The starting design was a 78-residue minibinder that laid its second and third helices across a largely helical face of the target, small ribosomal subunit protein bS16 from Paraflavitalea. All structures and binding effects described here were computed, and none is an experimental finding.

Target sequence: MPVKIRLQRHGSKKRPFYFIVVADARSPRDGKFIQKLGTYNPLTVPATIQLDRQKALDWLHKGAQPTDTVRRILSFKGVLYLKHLLRGVKLGLFDEAAAMVKFQTWHSEHEVHVKKRQEANAKDRRVRRGGVGAPIKRRSEGEAS

Starting design: GKEKMEEVIDIYAEAMVKHAERRAKSKKSLKEMKEGVKIMVSLIKNNLTDEVFGLFYIIMRKNFGKDKETNERVRRAL

The two are predicted to dock like this:
């Protein structure tokens, strides 16, 4: 059936560490995989993501289906936006120079947003609950309490 | 280093201008395309990091992968 891009758990019992892998959907989560795309360490603040964007993009173009968690990682690292921009160039909606300007604008705003989140987390570290691909606790928790 | 990254950016910028010269429907359209390339180059160089260059390179390889002359020039610069 389909090829998936998913997290494969490594590390120790209390210190999770993940490989971001391409694997056959029928393979066990922590078993054989086709290719390693990178790593995800959720214990750092912000979470540390090492990702080969080119390989990830190539597999997405081949139809590999990311899990919800990996999709968020790909979004955070700009791979999904890059895929969108390349499609726009292919369809003739804008040229390569415009695509790169659009991406750099996103990247600059993204870097500013990430830095602001890091500063906020440093002040609010007493109570933390985070999600995969999001180094910050869910926003509704702070408001509802 | 940074000098090599800037050289590669200039090589691809030249390829973009040549592509625009073949595709432009008017002198006005060509002028706008060339200006867009200049804006892109300035933006990338003013914010140049290994990460930004890597992303630029991905886009350029996807769009100029069949341009043997440009690819050889890039290979020599790297």
């Amino acid at each position: 059936m389909p090829v998936k891009i998913r997290l494969q758990r490594h590390g120790s019992k209390k210190r999770p560490f993940y490989f971001i892998v391409v694997a056959d959907a029928r393979s066990p989560r922590d078993g054989k995989f086709i290719q390693k795309l990178g790593t995800y360490n959720p214990l750092t603040v912000p979470a540390t993501i090492q990702l080969d964007r080119q390989k990830a993009l190539d597999w997405l173009h081949k139809g590999a289906q990311p899990t919800d968690t990996v999709r968020r990682i790909l979004s955070f690292k700009g791979v999904l936006y890059l895929k969108h921009l390349l499609r726009g160039v292919k369809l003739g909606l804008f040229d390569e120079a415009a695509a790169m300007v659009k991406f750099q604008t996103w990247h600059s705003e993204h870097e500013v947003h990430v830095k602001k989140r890091q500063e906020a987390n440093a002040k609010d570290r007493r109570v933390r609950r985070g999600g995969v691909g999001a180094p910050i606790k869910r926003r509704s928790e702070g408001e509802a309490s | 280093g940074k000098e090599k990254m800037e050289e590669v950016i200039d090589i691809y910028a030249e390829a973009m201008v040549k592509h625009a010269e073949r595709r432009a429907k008017s002198k006005k359209s060509l002028k706008e395309m060339k200006e867009g390339v200049k804006i892109m180059v300035s933006l990338i160089k003013n914010n140049l990091t290994d990460e930004v260059f890597g992303l630029f390179y991905i886009i350029m390889r996807k769009n100029f992968g069949k341009d043997k002359e440009t690819n050889e020039r890039v290979r020599r610069a790297l």

Binder helix 2 rested M40, L43 and I44 on the target stretch from A97 to Q104. From helix 3, L55, F56, I58 and I59 covered a hydrophobic patch formed by target L82, L86, M100 and F103. At the rim, binder E51 and K62 made salt bridges to target R53 and D58. Each step was made on the baseline, the best design so far, and compared with it.

The first step combined N47->Y and I58->Y. Binder N47 in helix 2 had grazed target Q104, while I58 lay against target R53, Q54 and L82. The predicted consequence was greatly weakened binding. The variant could not be placed reliably on the target, so neither tyrosine could be singled out, although crowding was a plausible cause.

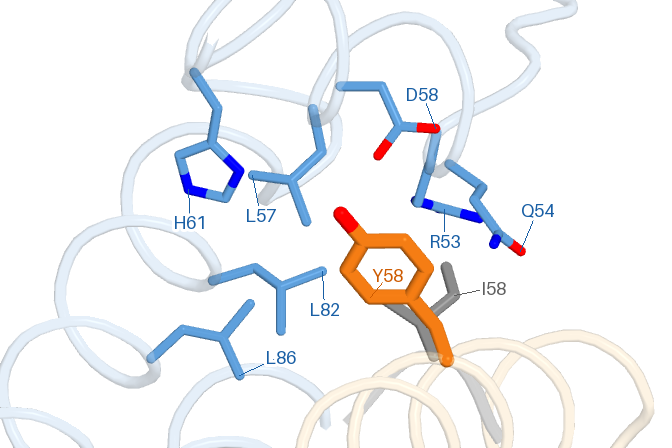
I58->Y laid onto the earlier pose near target R53, Q54 and L82, with the old side chain gray, the new one orange and target residues blue. Each close-up shows one of several predicted models, with close polar atoms joined by dashes; some don't hold up in repeat predictions, and the text doesn't count them.

G54->E added a side chain to helix 3 where glycine had made no lasting contact. In this binder, it boosted predicted binding and was carried forward. The glutamate formed a salt bridge with target R53, which apparently outweighed the like charge of nearby target D52.

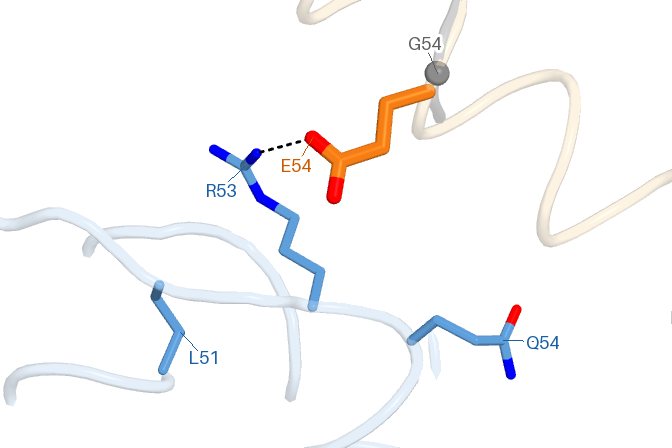
G54->E beside target L51, R53 and Q54.

H19->R in helix 1 came with N63->V in helix 3. The histidine had only brushed target E96, and the asparagine had rested against it. The variant was predicted to bind better and became the baseline. Binder R19 now lay against that glutamate and paired with its charge, while V63 kept the old contact. The salt bridge may have helped, but neither substitution was tried alone.

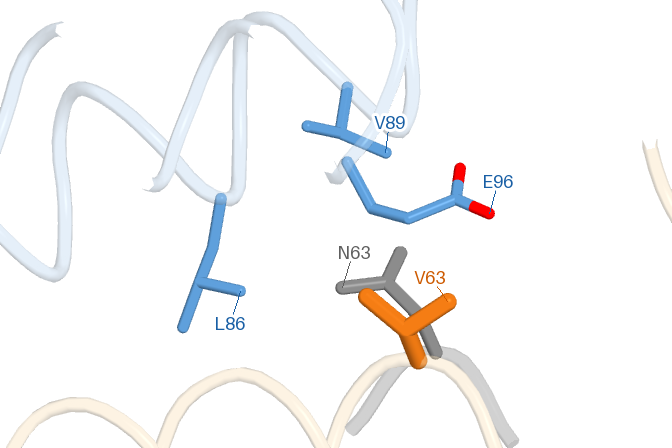
N63->V near target L86, V89 and E96.

The next step paired L43->F with E51->Y. Binder L43 had touched target V101 and Q104, and E51 had bridged to target R53. The computed consequence was much weaker binding. No dependable pose emerged, so added bulk and lost charge both remained possible explanations.

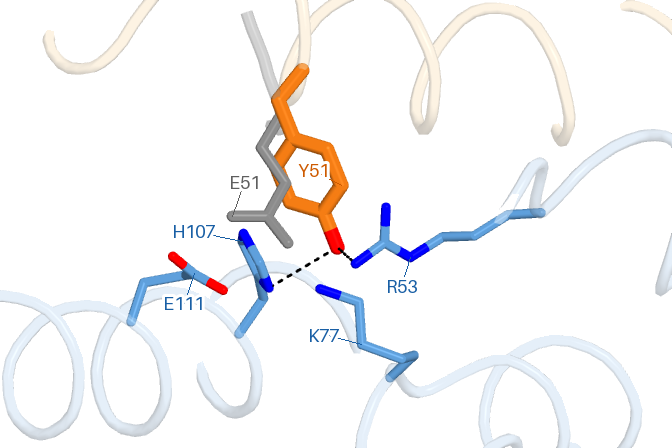
E51->Y among target R53, K77, H107 and E111.

V52->Y replaced a helix 3 valine that leaned on target Q104. In this binder, it sharply reduced predicted binding. The tyrosine kept that contact and hydrogen-bonded to target H107, but binder I44 and N47 came away from target Q104. The ring may have won its contacts at the expense of helix 2.

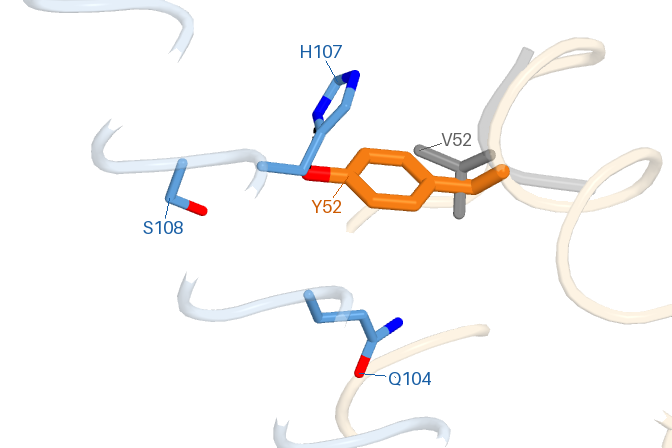
V52->Y with target Q104, H107 and S108.

M40->Y changed the methionine that spanned target A97, M100 and V101. The variant was expected to bind far worse. Tyrosine touched target M100 and Q104 but gave up A97 and V101, suggesting that a rigid ring could not follow this surface as methionine had.

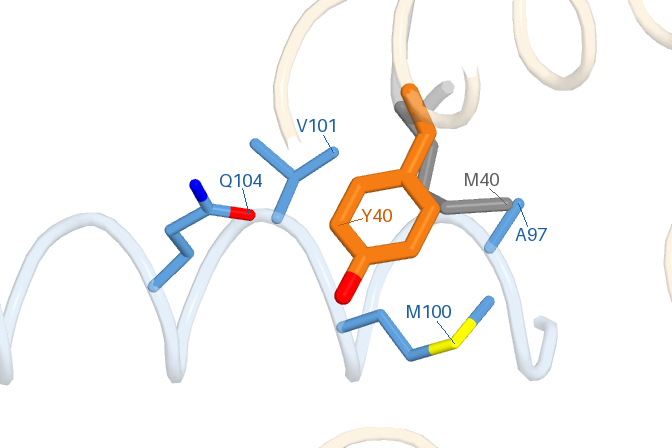
M40->Y with target A97, M100, V101 and Q104.

V63->K put a positive charge where valine had rested on target E96. The modelled consequence was severely weakened binding. Lysine made a salt bridge to that glutamate, but binder R19 no longer nestled against it, and helix 2 lost contacts with target V101 and Q104. The two basic side chains perhaps competed for one partner.

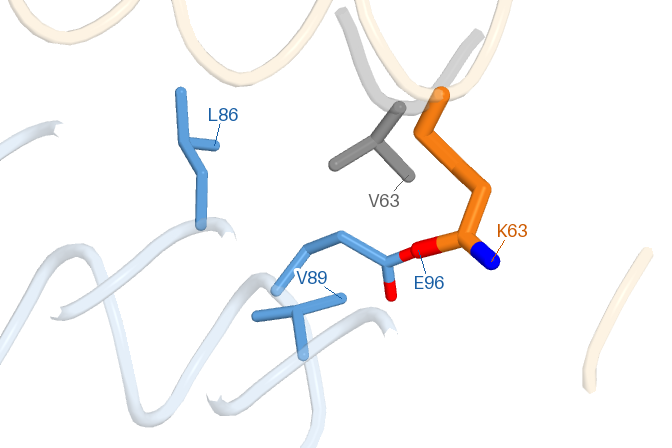
V63->K near target L86, V89 and E96.

V52->H and E54->W together replaced the valine on target Q104 and the glutamate paired with target R53. In this binder, the pair greatly reduced predicted binding. Histidine made hydrogen bonds with target Q104 and E111, while tryptophan merely skimmed target Q54. Target R53 lost that salt bridge and its packing against binder E51 and I58, which probably contributed.

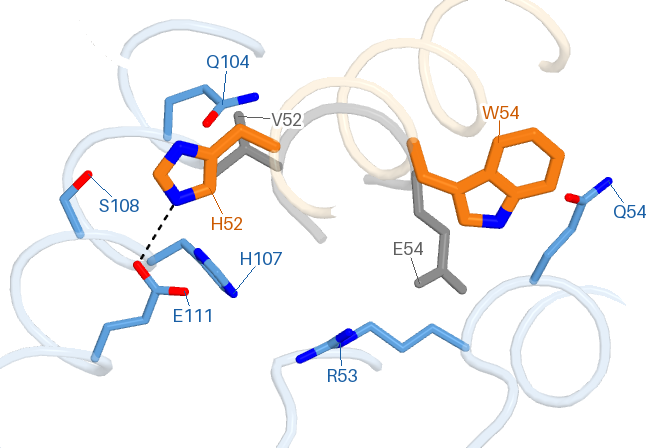
V52->H and E54->W with target R53, Q54, Q104 and E111.

E51->S shortened the other glutamate paired with target R53, one that also sat close to the acidic target E111. The variant was predicted to bind worse. Serine scarcely reached target R53 or H107, so the salt bridge seemed worth more than any relief from repulsion.

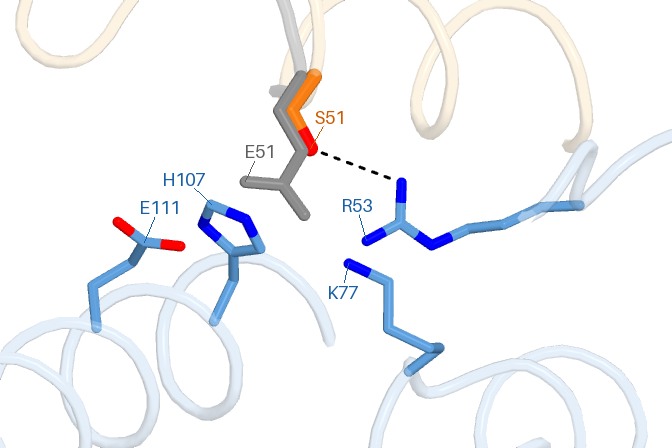
E51->S among target R53, K77, H107 and E111.

I44->T placed a smaller, polar residue where isoleucine had met target M100 and Q104. The predicted consequence was roughly preserved binding, and the baseline kept isoleucine. Threonine hydrogen-bonded to target Q104, which may have offset the lost packing.

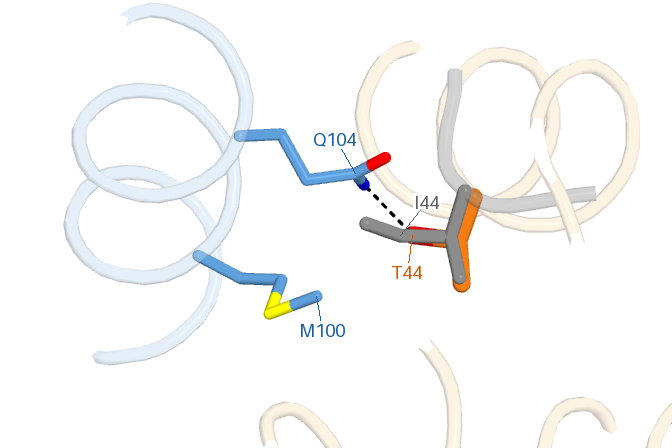
I44->T beside target M100 and Q104.

R19->S came with M40->I. The arginine had paired with target E96, and the methionine had covered target A97, M100 and V101. In this binder, the combination reduced computed binding. Serine hydrogen-bonded to target E96 and binder R23 picked up salt bridges to target D95 and E96, but isoleucine missed target A97 and other helix 2 contacts fell away. Either substitution could have been responsible.

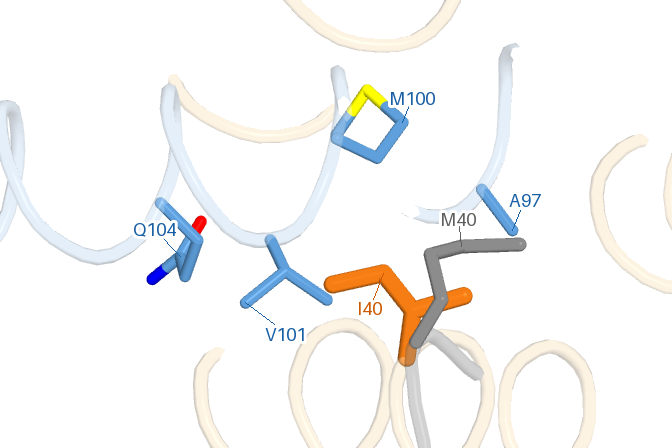
M40->I with target A97, M100, V101 and Q104.

V37->L enlarged a helix 2 residue that only just reached target A97. The variant was expected to bind far worse. Leucine made the same marginal contact, while binder F64 left target E96 and binder I59 gained target M100. These small shifts did not explain so large an effect.

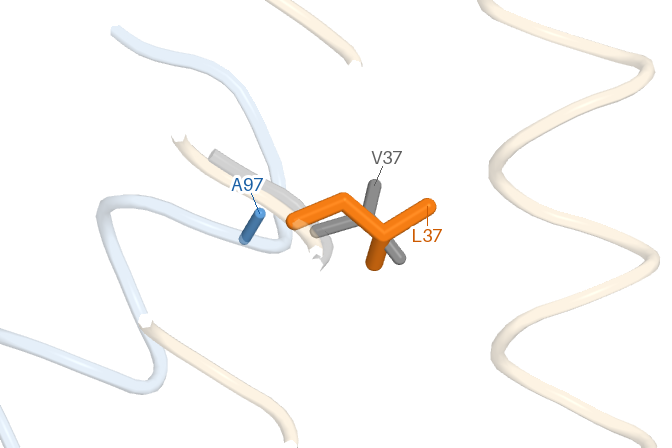
V37->L near target A97.

E54->V exchanged a glutamate bridged to target R53 for a short hydrophobic residue. The modelled consequence was much weaker binding. Valine only grazed target Q54, and packing on target R53 and L82 thinned. As with glycine and tryptophan here, the likely shortcoming was the absence of a negative charge for the arginine.

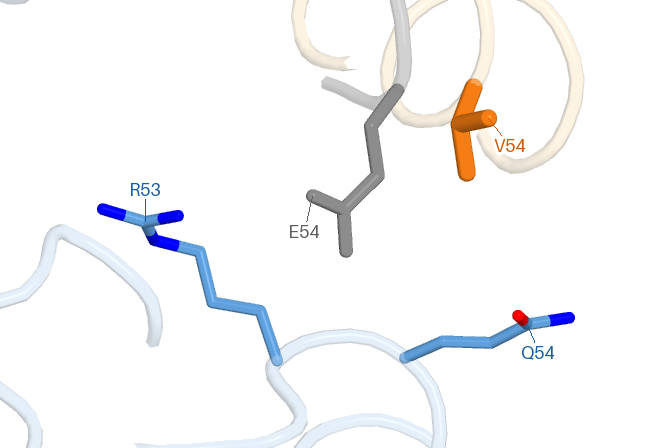
E54->V beside target R53 and Q54.

F56->W enlarged the helix 3 ring that sat on target M100. In this binder, it reduced predicted binding. Tryptophan held the same partner and binder I59 and M60 joined it, but binder I44 lost target M100 and binder V52 lost target Q104. The larger ring may have displaced its neighbours.

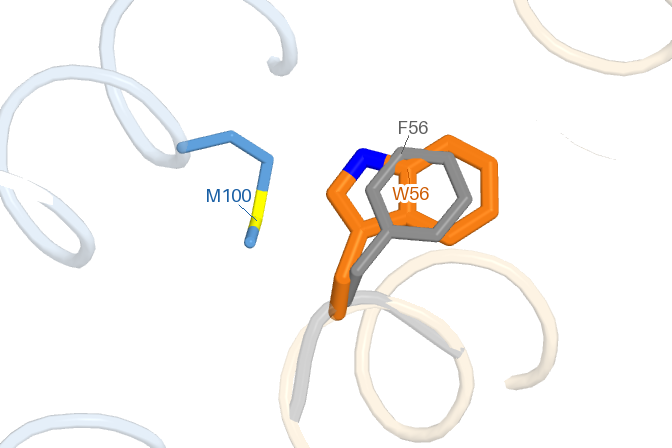
F56->W against target M100.

E51->S was then combined with I58->V. Both original residues had touched target R53, and the isoleucine also met target Q54 and L82. The variant was computed to bind worse. Serine hydrogen-bonded to target H107, and valine retained only target Q54. Because E51->S had been unfavorable alone, the valine's share was uncertain.

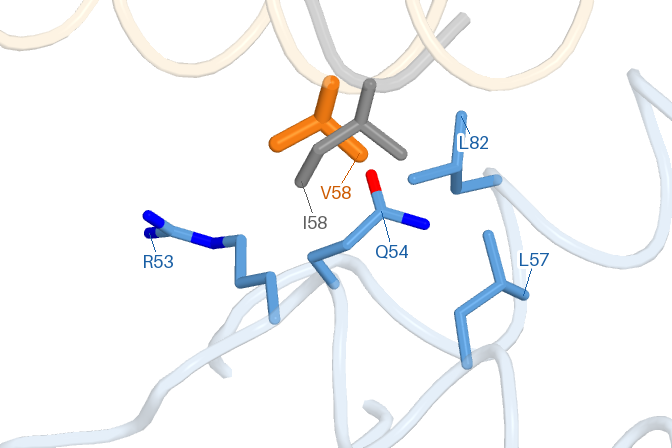
I58->V with target R53, Q54, L57 and L82.

V52->T swapped the valine on target Q104 for a polar residue of similar shape. The predicted consequence was essentially preserved binding, and the baseline kept valine. Threonine settled against target H107 instead. Set beside the tyrosine and histidine variants, this suggested that compactness mattered more here than polarity.

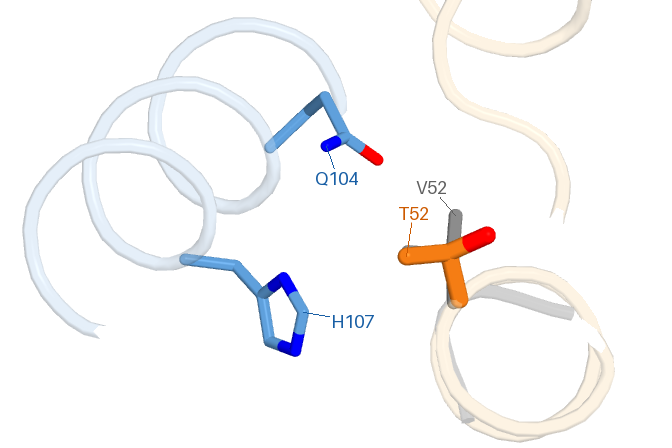
V52->T beside target Q104 and H107.

I59->F put a ring in helix 3 where isoleucine had touched target L82 and L86. In this binder, it boosted predicted binding and was kept. Phenylalanine retained both partners and extended to target L85, E96, A99 and M100, probably filling a largely hydrophobic hollow that isoleucine had left partly empty.

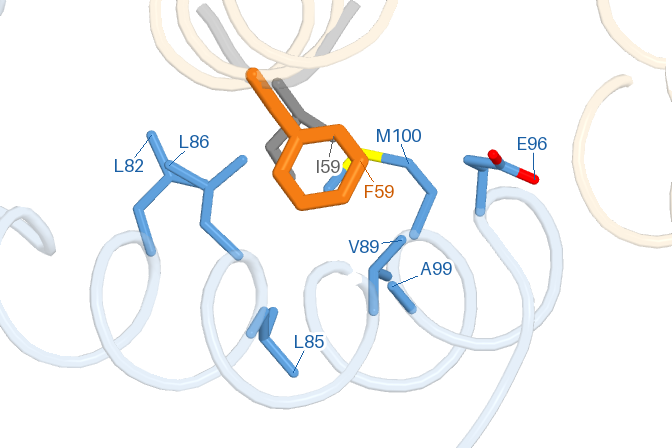
I59->F among target L82, L85, L86, E96, A99 and M100.

The best design overall carried H19->R, G54->E, I59->F and N63->V. It was predicted to bind far better than the start, with a confidently modelled interface.

Final design: GKEKMEEVIDIYAEAMVKRAERRAKSKKSLKEMKEGVKIMVSLIKNNLTDEVFELFYIFMRKVFGKDKETNERVRRAL

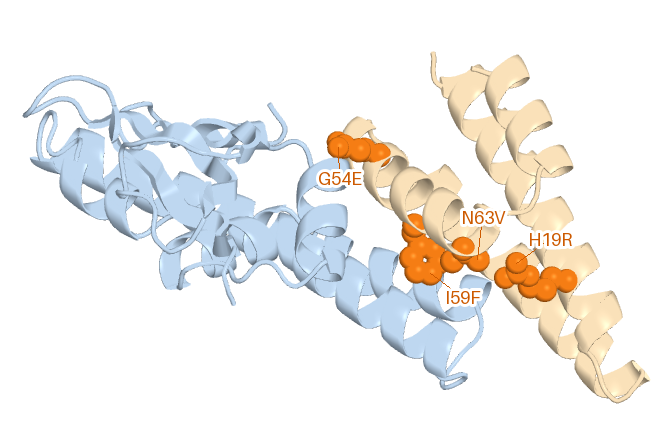
The whole final complex, with the target pale blue, the binder pale orange and side chains that differ from the start as orange spheres.

Taken together, the predictions favored a hydrophobic centre with complementary charges around it. On the binder, that meant phenylalanine at 59 between target L82, L86 and M100, phenylalanine rather than tryptophan at 56, and flexible methionine at 40, supported by L43, L55 and I58. At the rim, they favored glutamates at both 51 and 54 for target R53, and the combination of R19 and V63 beside target E96. Binder K62 paired with target D58 but was never varied.

Threonine was tolerated at binder positions 44 and 52. The predictions went against removing either glutamate, and against tyrosine at 40 or 52, lysine at 63, leucine at 37 and the paired aromatic substitutions. A new hydrogen bond or salt bridge was often not enough when the surrounding packing suffered.